Antibody substitutions at the surface of a plasmid stabilization protein

A glutamate on a strand near the target's N-terminus meets all three heavy-chain binding loops of the starting antibody Fv. The target is a plasmid stabilization protein from Bdellovibrionales, possibly a single domain of it. All structures and binding changes here are computed, and none is confirmed by measurement.

Target: MALYEIEEADQFLKDVEEAAVWILITNLEQSESLANKKVNDLKTDLDSLRERLRSYPESGEAGEVPGLRRFPIYEGRYSAKWIVIHSARLVTLVALSDSKYPRQLRQFHIDDDE

Starting Fv: VH: QVQLTESGPGLVAPSQSLSITCTVSGFSLTDYSVHWVRQPPGKGLEWLVVIRLDGDTDYNSALKSRLSISKDNSKSQVFLKMNSLQTDDTAMYYCARGTSMDYWGQGTTLTVSS VL: DIELTQSPATLSVTPGDSVSLSCRASQSVNRLLHWYQQKSHESPRLLIKYASRLESGIPSRFSGSGSGTDFTLSINSVETEDFGMYFCQQSESPPYTFGGGTKLEIK

Backbone model:
């Protein structure tokens, strides 16, 4: 079985960082240890996705555009999105979308445009 | 941090064999491919061979009969062998990580001379 | 084998000039084209990966564009540290060939 190398685009890395910050902030009021646990749950789900994609790059569902794959993580709160380049045995993680707060509606998120 | 270090014999007589080791740290050989690239003095870069996550390999077809590559994942080492050395094999030999070759070793010089 | 042709072979410029370096592939490499800088007595350094993605730690004056067979590396306002050799490389199909290089030198 051919294994795929995982590459993470800059936008994906930014999306993960933003998701982690959002999770931390929204749970800190209850408990610092709960907030840290929930951030760690996101990290664990991302690690599981990376391992799955090494062996099963075409898993998940078709995304918004041709060639885009997607898979829900973190109990469906986020949709991880990637493309597959079979000639290079490469998976590129391109985005992590927030299904509850679409980018245009997240006023206290970093950026509005993109 | 990610580091690759090449080690080899330096000076070798014609018709002898070369063995070069690339020792890596900061990443696992089960996660990234490793490439070998050489550069004759004052000349450009020539790709030689890749060994991938799963041990699959591809060779520069012009050199395939003289090259072999292997690795030991537990020792974090990649091994390049080249037989039937000639003076035009004199070059700097580099190992590099991944499809985009984002990290390179410092190189090791091979001189093939009587 | 996919041949990569870089032009010009040598480019002489004054610091502050903006320049473009060309890499043309003999057949499509899609976006699997990478750019490296090599200074004297140093290992190559990745600048741009997958045609247009700037590598972490590389100054934003570097940019890449293109897909298929025609690729461009652009340097906006060349600095003295930018002089050296520039290579393109494709990772679409083995052998993963390099271009012959462009030397960027001070005028």
């Amino acid at each position: 079985m051919a294994l795929y190398e995982i590459e993470e685009a800059d936008q994906f890395l930014k999306d993960v960082e933003e998701a982690a910050v959002w999770i931390l902030i929204t749970n800190l009021e209850q408990s610092e240890s709960l907030a840290n646990k929930k951030v760690n749950d996101l990290k664990t789900d991302l690690d599981s996705l990376r391992e799955r994609l090494r062996s099963y790059p075409e898993s998940g569902e078709a995304g918004e555009v041709p060639g885009l794959r997607r898979f829900p993580i973190y109990e469906g709160r986020y949709s991880a999105k990637w493309i597959v380049i079979h000639s290079a045995r490469l998976v590129t993680l391109v985005a992590l979308s927030d299904s509850k707060y679409p980018r245009q509606l997240r006023q206290f998120h970093i950026d509005d445009d993109e | 941090q990610v580091q690759l270090t090449e080690s080899g014999p330096g000076l070798v007589a014609p018709s002898q064999s070369l063995s070069i080791t690339c020792t890596v740290s900061g990443f696992s050989l089960t996660d990234y491919s490793v490439h070998w690239v050489r550069q004759p003095p004052g000349k450009g870069l020539e790709w030689l061979v890749v060994i991938r996550l799963d041990g699959d390999t591809d060779y520069n077809s012009a050199l395939k009969s003289r090259l072999s590559i292997s690795k030991d994942n537990s020792k974090s080492q990649v091994f390049l062998k080249m037989n039937s050395l000639q003076t035009d094999d004199t070059a700097m030999y580099y190992c590099a990580r991944g499809t985009s070759m984002d990290y390179w070793g410092q190189g090791t010089t091979l001189t093939v001379s009587s | 084998d996919i041949e990569l042709t870089q032009s010009p072979a040598t480019l002489s410029v004054t610091p502050g000039d903006s320049v473009s370096l060309s890499c043309r592939a003999s057949q499509s490499v899609n976006r699997l084209l990478h750019w490296y800088q090599q200074k004297s007595h140093e290992s190559p350094r990745l600048l741009i990966k997958y045609a247009s993605r700037l590598e972490s730690g590389i100054p934003s004056r570097f940019s890449g564009s293109g897909s298929g067979t025609d690729f461009t590396l652009s340097i906006n306002s060349v600095e003295t540290e930018d002089f050296g050799m520039y290579f393109c490389q494709q990772s679409e199909s083995p052998p993963y060939t390099f271009g012959g290089g462009t030397k960027l030198e001070i005028k």

Numbering is sequential along each chain. Heavy and light residues belong to the antibody, and the glutamate is target Glu5.

(1) Light p.Leu32Tyr with light p.Glu92Gln leaves the predicted hold looser than in the starting design, which remains the running best. Leu32 lies against target Ile85 and Ala88, and Glu92 hydrogen-bonds to target Ser87. The variant cannot be placed reliably, so its contacts are unknown.

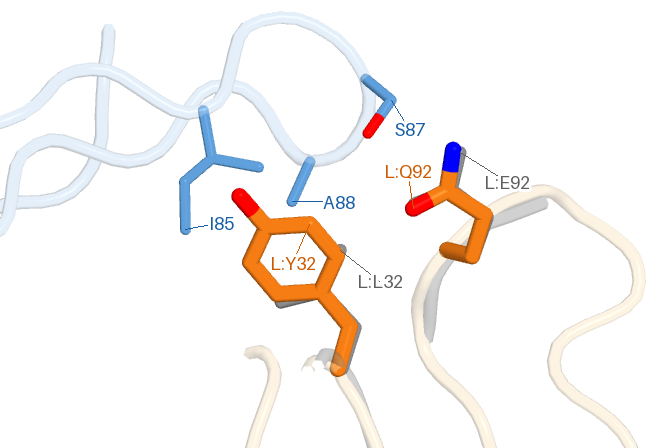
Light p.Leu32Tyr and p.Glu92Gln laid onto the earlier pose by target Ile85, Ser87 and Ala88, with old side chains gray, new ones orange and target residues blue. The close-ups each come from a single predicted structure, whose polar contacts are dashed; the text follows the consensus of the predictions, so the two can differ.

(2) For heavy p.Thr99Val, predicted affinity improves over the running best. This CDR-H3 position keeps its backbone hydrogen bond to target Glu5. Valine swaps a hydroxyl for a methyl, which may suit nearby target Ala88 and Leu90. It is carried forward.

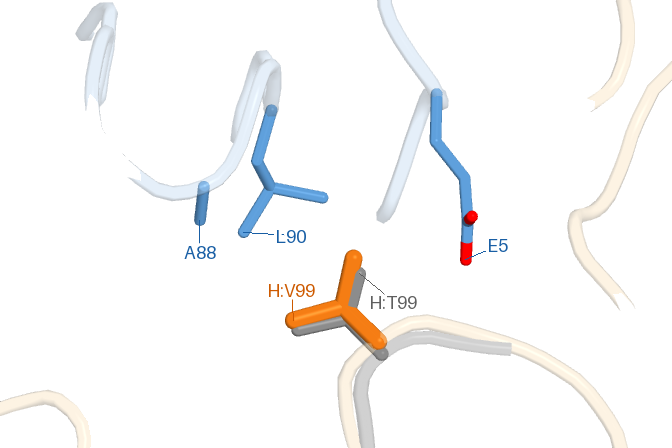
Heavy p.Thr99Val with target Glu5, Ala88 and Leu90.

(3) In the variant with heavy p.Asp56Gln and light p.Arg31Asn, the modelled bond is weaker than in the running best. At heavy 56, a salt bridge to target Arg89 becomes a hydrogen bond. Light 31 gives up target Asp111 and only grazes target Ile85. Either loss could matter.

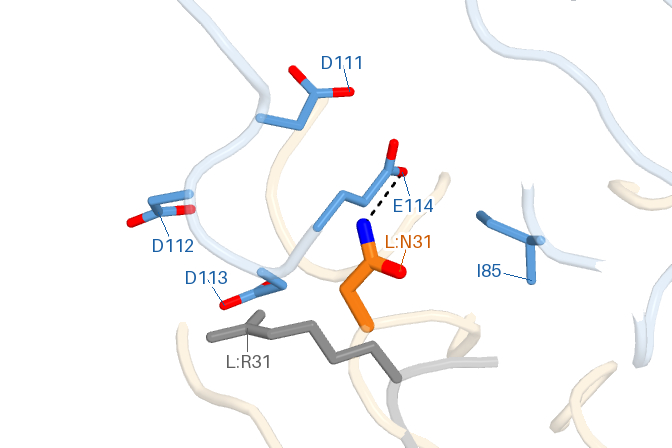
Light p.Arg31Asn with target Ile85 and Asp111.

(4) What light p.Ser91Leu does, basically, is leave predicted binding about as it was, and serine stays. Both side chains merely brush target Ala88. Elsewhere, heavy Val99 gains packing with target Glu5, while heavy Asp54 loses its salt bridge to target Arg89 and light Arg53 leaves target Ala9.

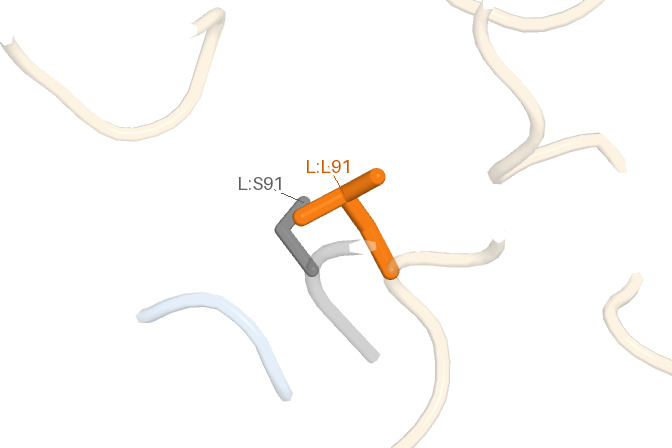
Light p.Ser91Leu, with no target residue close enough to draw.

(5) Here heavy p.Ser33Lys and light p.Leu32Phe are examined. Predicted binding is greatly diminished, and no dependable pose emerges. Ser33 hydrogen-bonds to target Glu5, and Leu32 rests against target Ile85 and Ala88. Both replacements are larger, so crowding is plausible at either site.

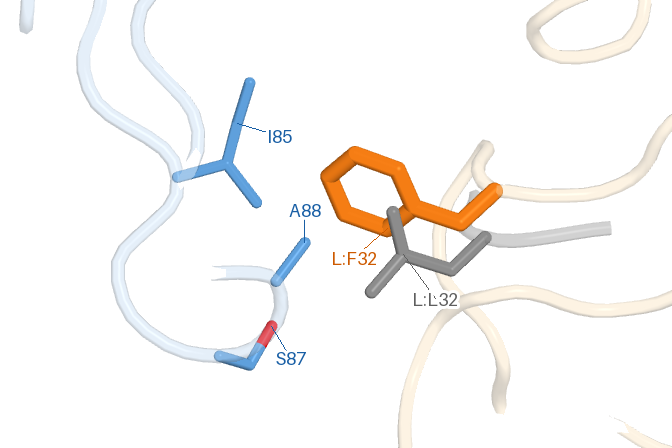
Light p.Leu32Phe with target Ile85, Ser87 and Ala88.

(6) With heavy p.Met101Leu and light p.Glu92Tyr in place, the binder is predicted to underperform the running best. Neither residue at heavy 101 touches the target steadily. Tyr92 meets target Ile85 and bonds to target Ser87 through its backbone, replacing the glutamate's hydrogen bond. The pose shifts and heavy Tyr32 leaves target Glu5, perhaps outweighing the new contacts.

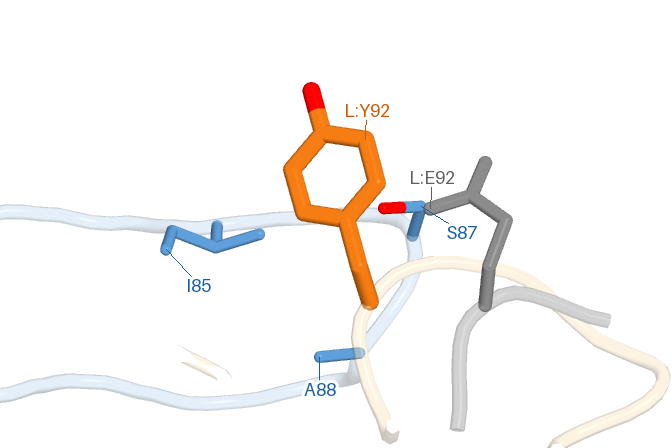
Light p.Glu92Tyr with target Ile85, Ser87 and Ala88.

(7) Heavy p.Tyr32Gln, heavy p.Arg52Lys and light p.Ser91Gly leave the predicted hold far looser. In the running best, Tyr32 leans on target Glu5, Arg52 lies against target Arg89 despite their like charges, and Ser91 hardly reaches the target. Without a trustworthy pose, the contacts cannot explain the loss.

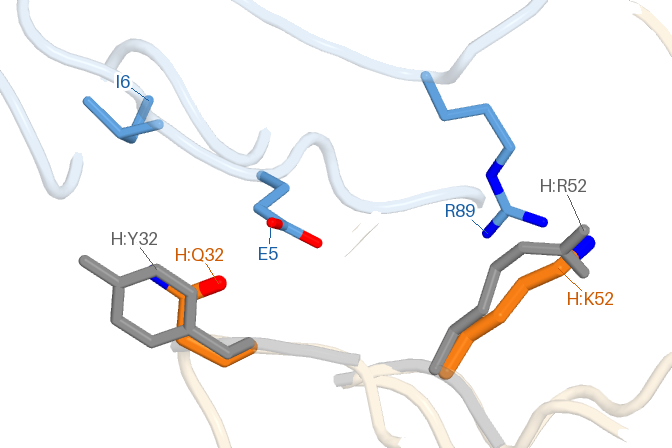
Heavy p.Tyr32Gln and p.Arg52Lys laid onto the earlier pose by target Glu5, Ile6 and Arg89.

(8) For heavy p.Asp31Glu, heavy p.Val99Leu and light p.Leu32Tyr, predicted affinity falls sharply, and the pose is uncertain. The original residues supply, respectively, a salt bridge to target Arg54, a backbone bond to target Glu5 and packing with target Ile85 and Ala88. Every replacement is larger and may overfill its site.

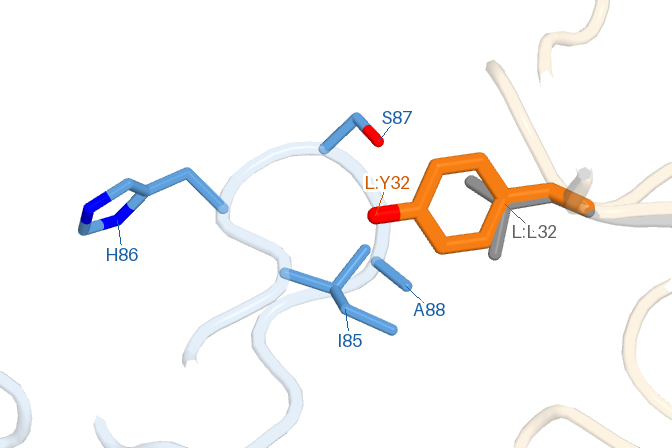
Light p.Leu32Tyr laid onto the earlier pose by target Ile85, Ser87 and Ala88.

(9) With heavy p.Ser33Ala, heavy p.Gly98Ala and light p.Tyr50Phe, the modelled bond is stronger, and all three are kept. Ala33 retains only the backbone bond to target Glu5, which heavy 98 still just skims. Phe50 loses a hydrogen bond to target Glu7 but stays against it and target Leu90. Both hydroxyls seem dispensable, perhaps because burying them costs more than their bonds repay.

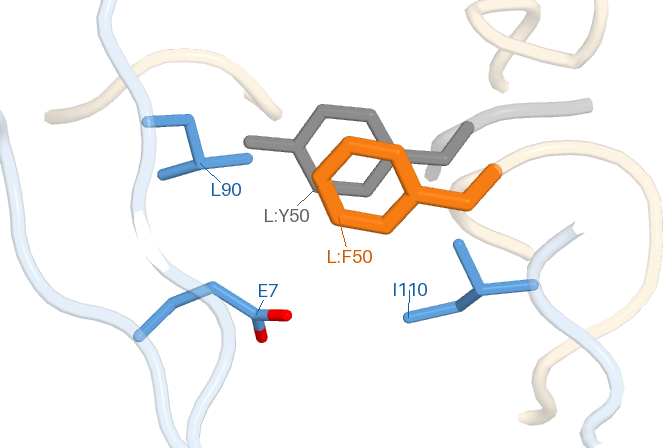
Light p.Tyr50Phe with target Glu7 and Leu90.

(10) What heavy p.Tyr32Asn, heavy p.Val99Asn and light p.Ser91Val do is reduce predicted binding. Asn32 replaces packing against target Glu5 with a hydrogen bond, and Val91 makes no lasting contact. Asn99 keeps the backbone bond but loses valine's contact with target Ala88, consistent with a nonpolar preference there.

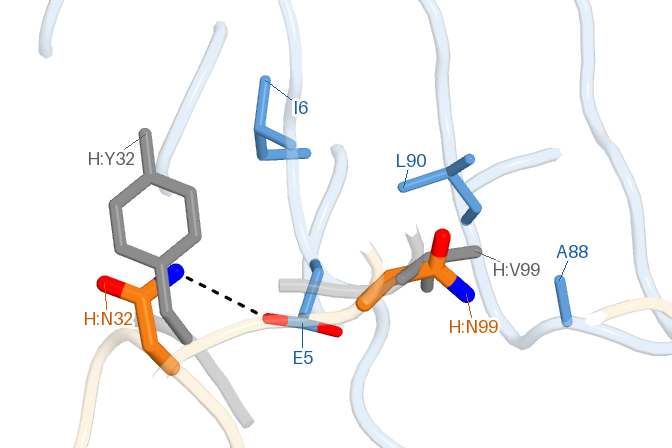
Heavy p.Val99Asn and p.Tyr32Asn with target Glu5, Ile6, Ala88 and Leu90.

(11) Here heavy p.Leu53Val, light p.Leu32Met and light p.Glu92Ile are examined. Predicted binding is greatly diminished, with no credible pose. Leu53 spans target Leu3, Tyr4 and Glu5, which shorter valine may not manage. Leu32's contact with target Ile85 and Glu92's bond to target Ser87 are also at stake.

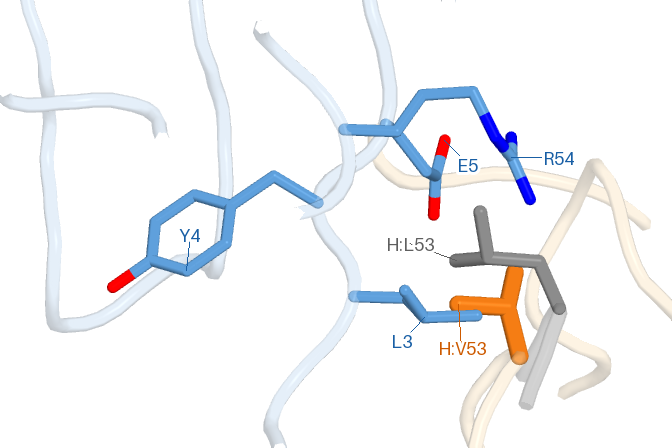
Heavy p.Leu53Val with target Leu3, Tyr4 and Glu5.

(12) With heavy p.Val99Pro, the binder is predicted to underperform the running best. It docks differently, with Pro99 grazing target Glu29 and Gln30 instead of engaging target Glu5 and Ala88. Proline lacks a backbone NH and restricts the loop, either of which could undo the bond to Glu5.

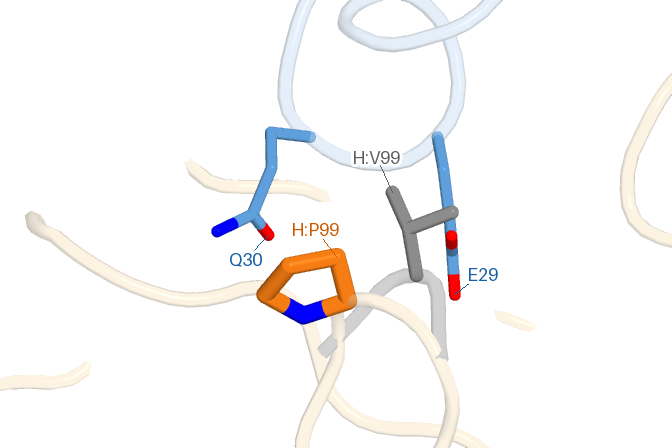
Heavy p.Val99Pro with target Glu29 and Gln30, the earlier binder laid onto the variant's pose.

(13) Heavy p.Tyr32Lys with light p.Tyr96Met leaves the predicted hold tighter, and both are adopted. Lys32 preserves packing against target Glu5 and adds a hydrogen bond to the backbone of target Ile6. Heavy Asp31 also loses a like-charge approach to target Glu51. Light 96 has no steady contact either way, so lysine is the likelier contributor, though it is not tested alone.

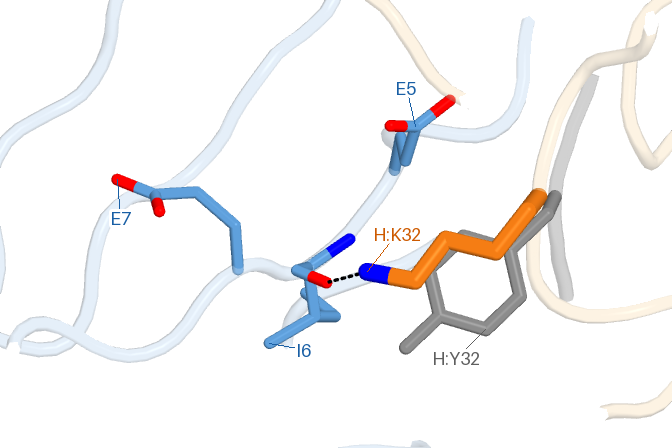
Heavy p.Tyr32Lys with target Glu5, Ile6 and Glu7.

(14) For light p.Asn30Gly, p.Arg31Phe and p.Glu55Val, predicted affinity improves, and all three join the running best. Light 31 trades a salt bridge with target Asp111 for packing against target Ile85. Covering a nonpolar side chain may be worth more than that charge pair. Light 30 and 55 have no persistent contacts before or after, but could act indirectly.

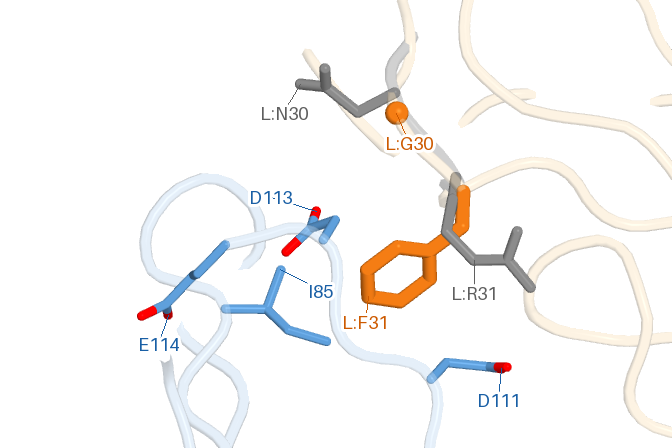
Light p.Arg31Phe and p.Asn30Gly with target Ile85 and Asp111.

(15) In the variant with light p.Phe31Arg and p.Phe50Tyr, the modelled bond is weaker than in the running best. Arg31 loses target Ile85 without recovering its salt bridge. Tyr50 keeps target Leu90 and adds contact with target Glu7. The result supports the phenylalanines as a pair, without separating them.

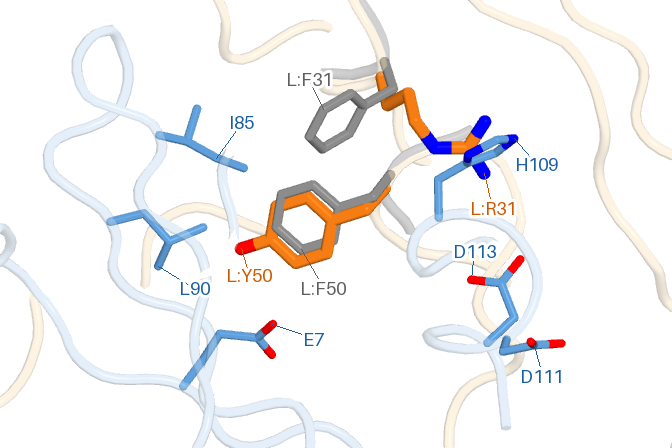
Light p.Phe50Tyr and p.Phe31Arg with target Glu7, Ile85, Leu90 and Asp111.

(16) What light p.Phe50Lys does is reduce predicted binding. Lysine gains a salt bridge to target Glu7 and a hydrogen bond to target Thr92, but gives up packing against target Leu90. This isolated substitution suggests that nonpolar contact matters more here than added polar bonds.

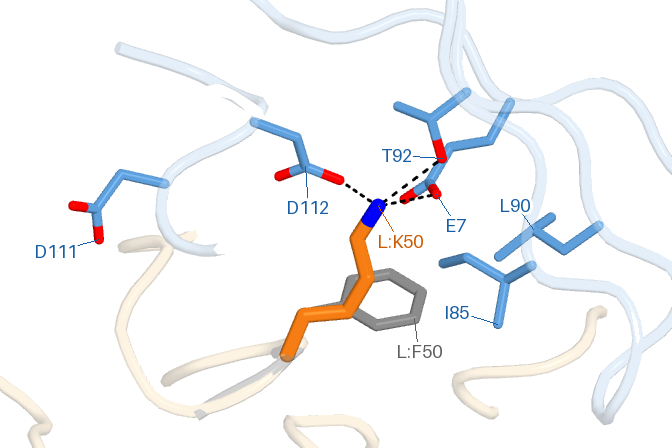
Light p.Phe50Lys with target Glu7, Leu90 and Thr92.

The overall best is variant 14, predicted to bind far better than the starting design, with a confidently modelled interface. It carries heavy p.Tyr32Lys, p.Ser33Ala, p.Gly98Ala and p.Thr99Val, and light p.Asn30Gly, p.Arg31Phe, p.Tyr50Phe, p.Glu55Val and p.Tyr96Met.

Final Fv: VH: QVQLTESGPGLVAPSQSLSITCTVSGFSLTDKAVHWVRQPPGKGLEWLVVIRLDGDTDYNSALKSRLSISKDNSKSQVFLKMNSLQTDDTAMYYCARAVSMDYWGQGTTLTVSS VL: DIELTQSPATLSVTPGDSVSLSCRASQSVGFLLHWYQQKSHESPRLLIKFASRLVSGIPSRFSGSGSGTDFTLSINSVETEDFGMYFCQQSESPPMTFGGGTKLEIK

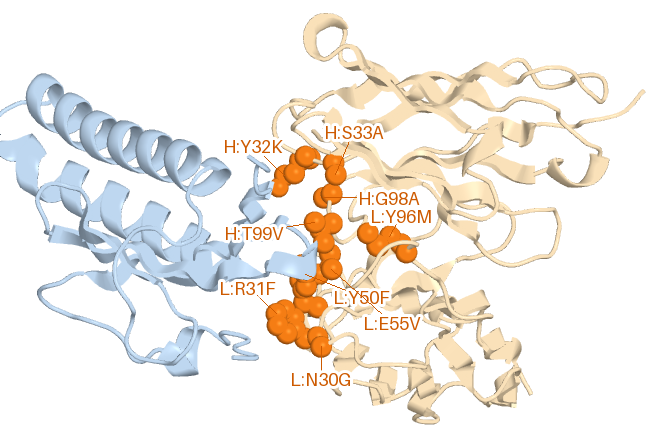
The final complex, with the target pale blue, the binder pale orange and side chains that differ from the start as orange spheres.

The predictions favor gripping target Glu5 through backbone bonds from a small residue at heavy 33 and a compact nonpolar one at heavy 99. Alongside, heavy Lys32 reaches the backbone of target Ile6, and heavy Leu53 covers target Leu3 to Glu5. They favor nonpolar cover for target Ile85, from light Phe31 and Leu32, and for target Leu90, from light Phe50 and heavy Val99. The favored design also pairs heavy Asp31 and Asp56 with target Arg54 and Arg89, light Lys49 and Arg53 with target Glu7, and light Glu92 with target Ser87.

The clearest substitutions to avoid, by these predictions, are proline at heavy 99 and lysine at light 50. Every variant replacing light Leu32 or Glu92 also fares worse, though always with other changes present.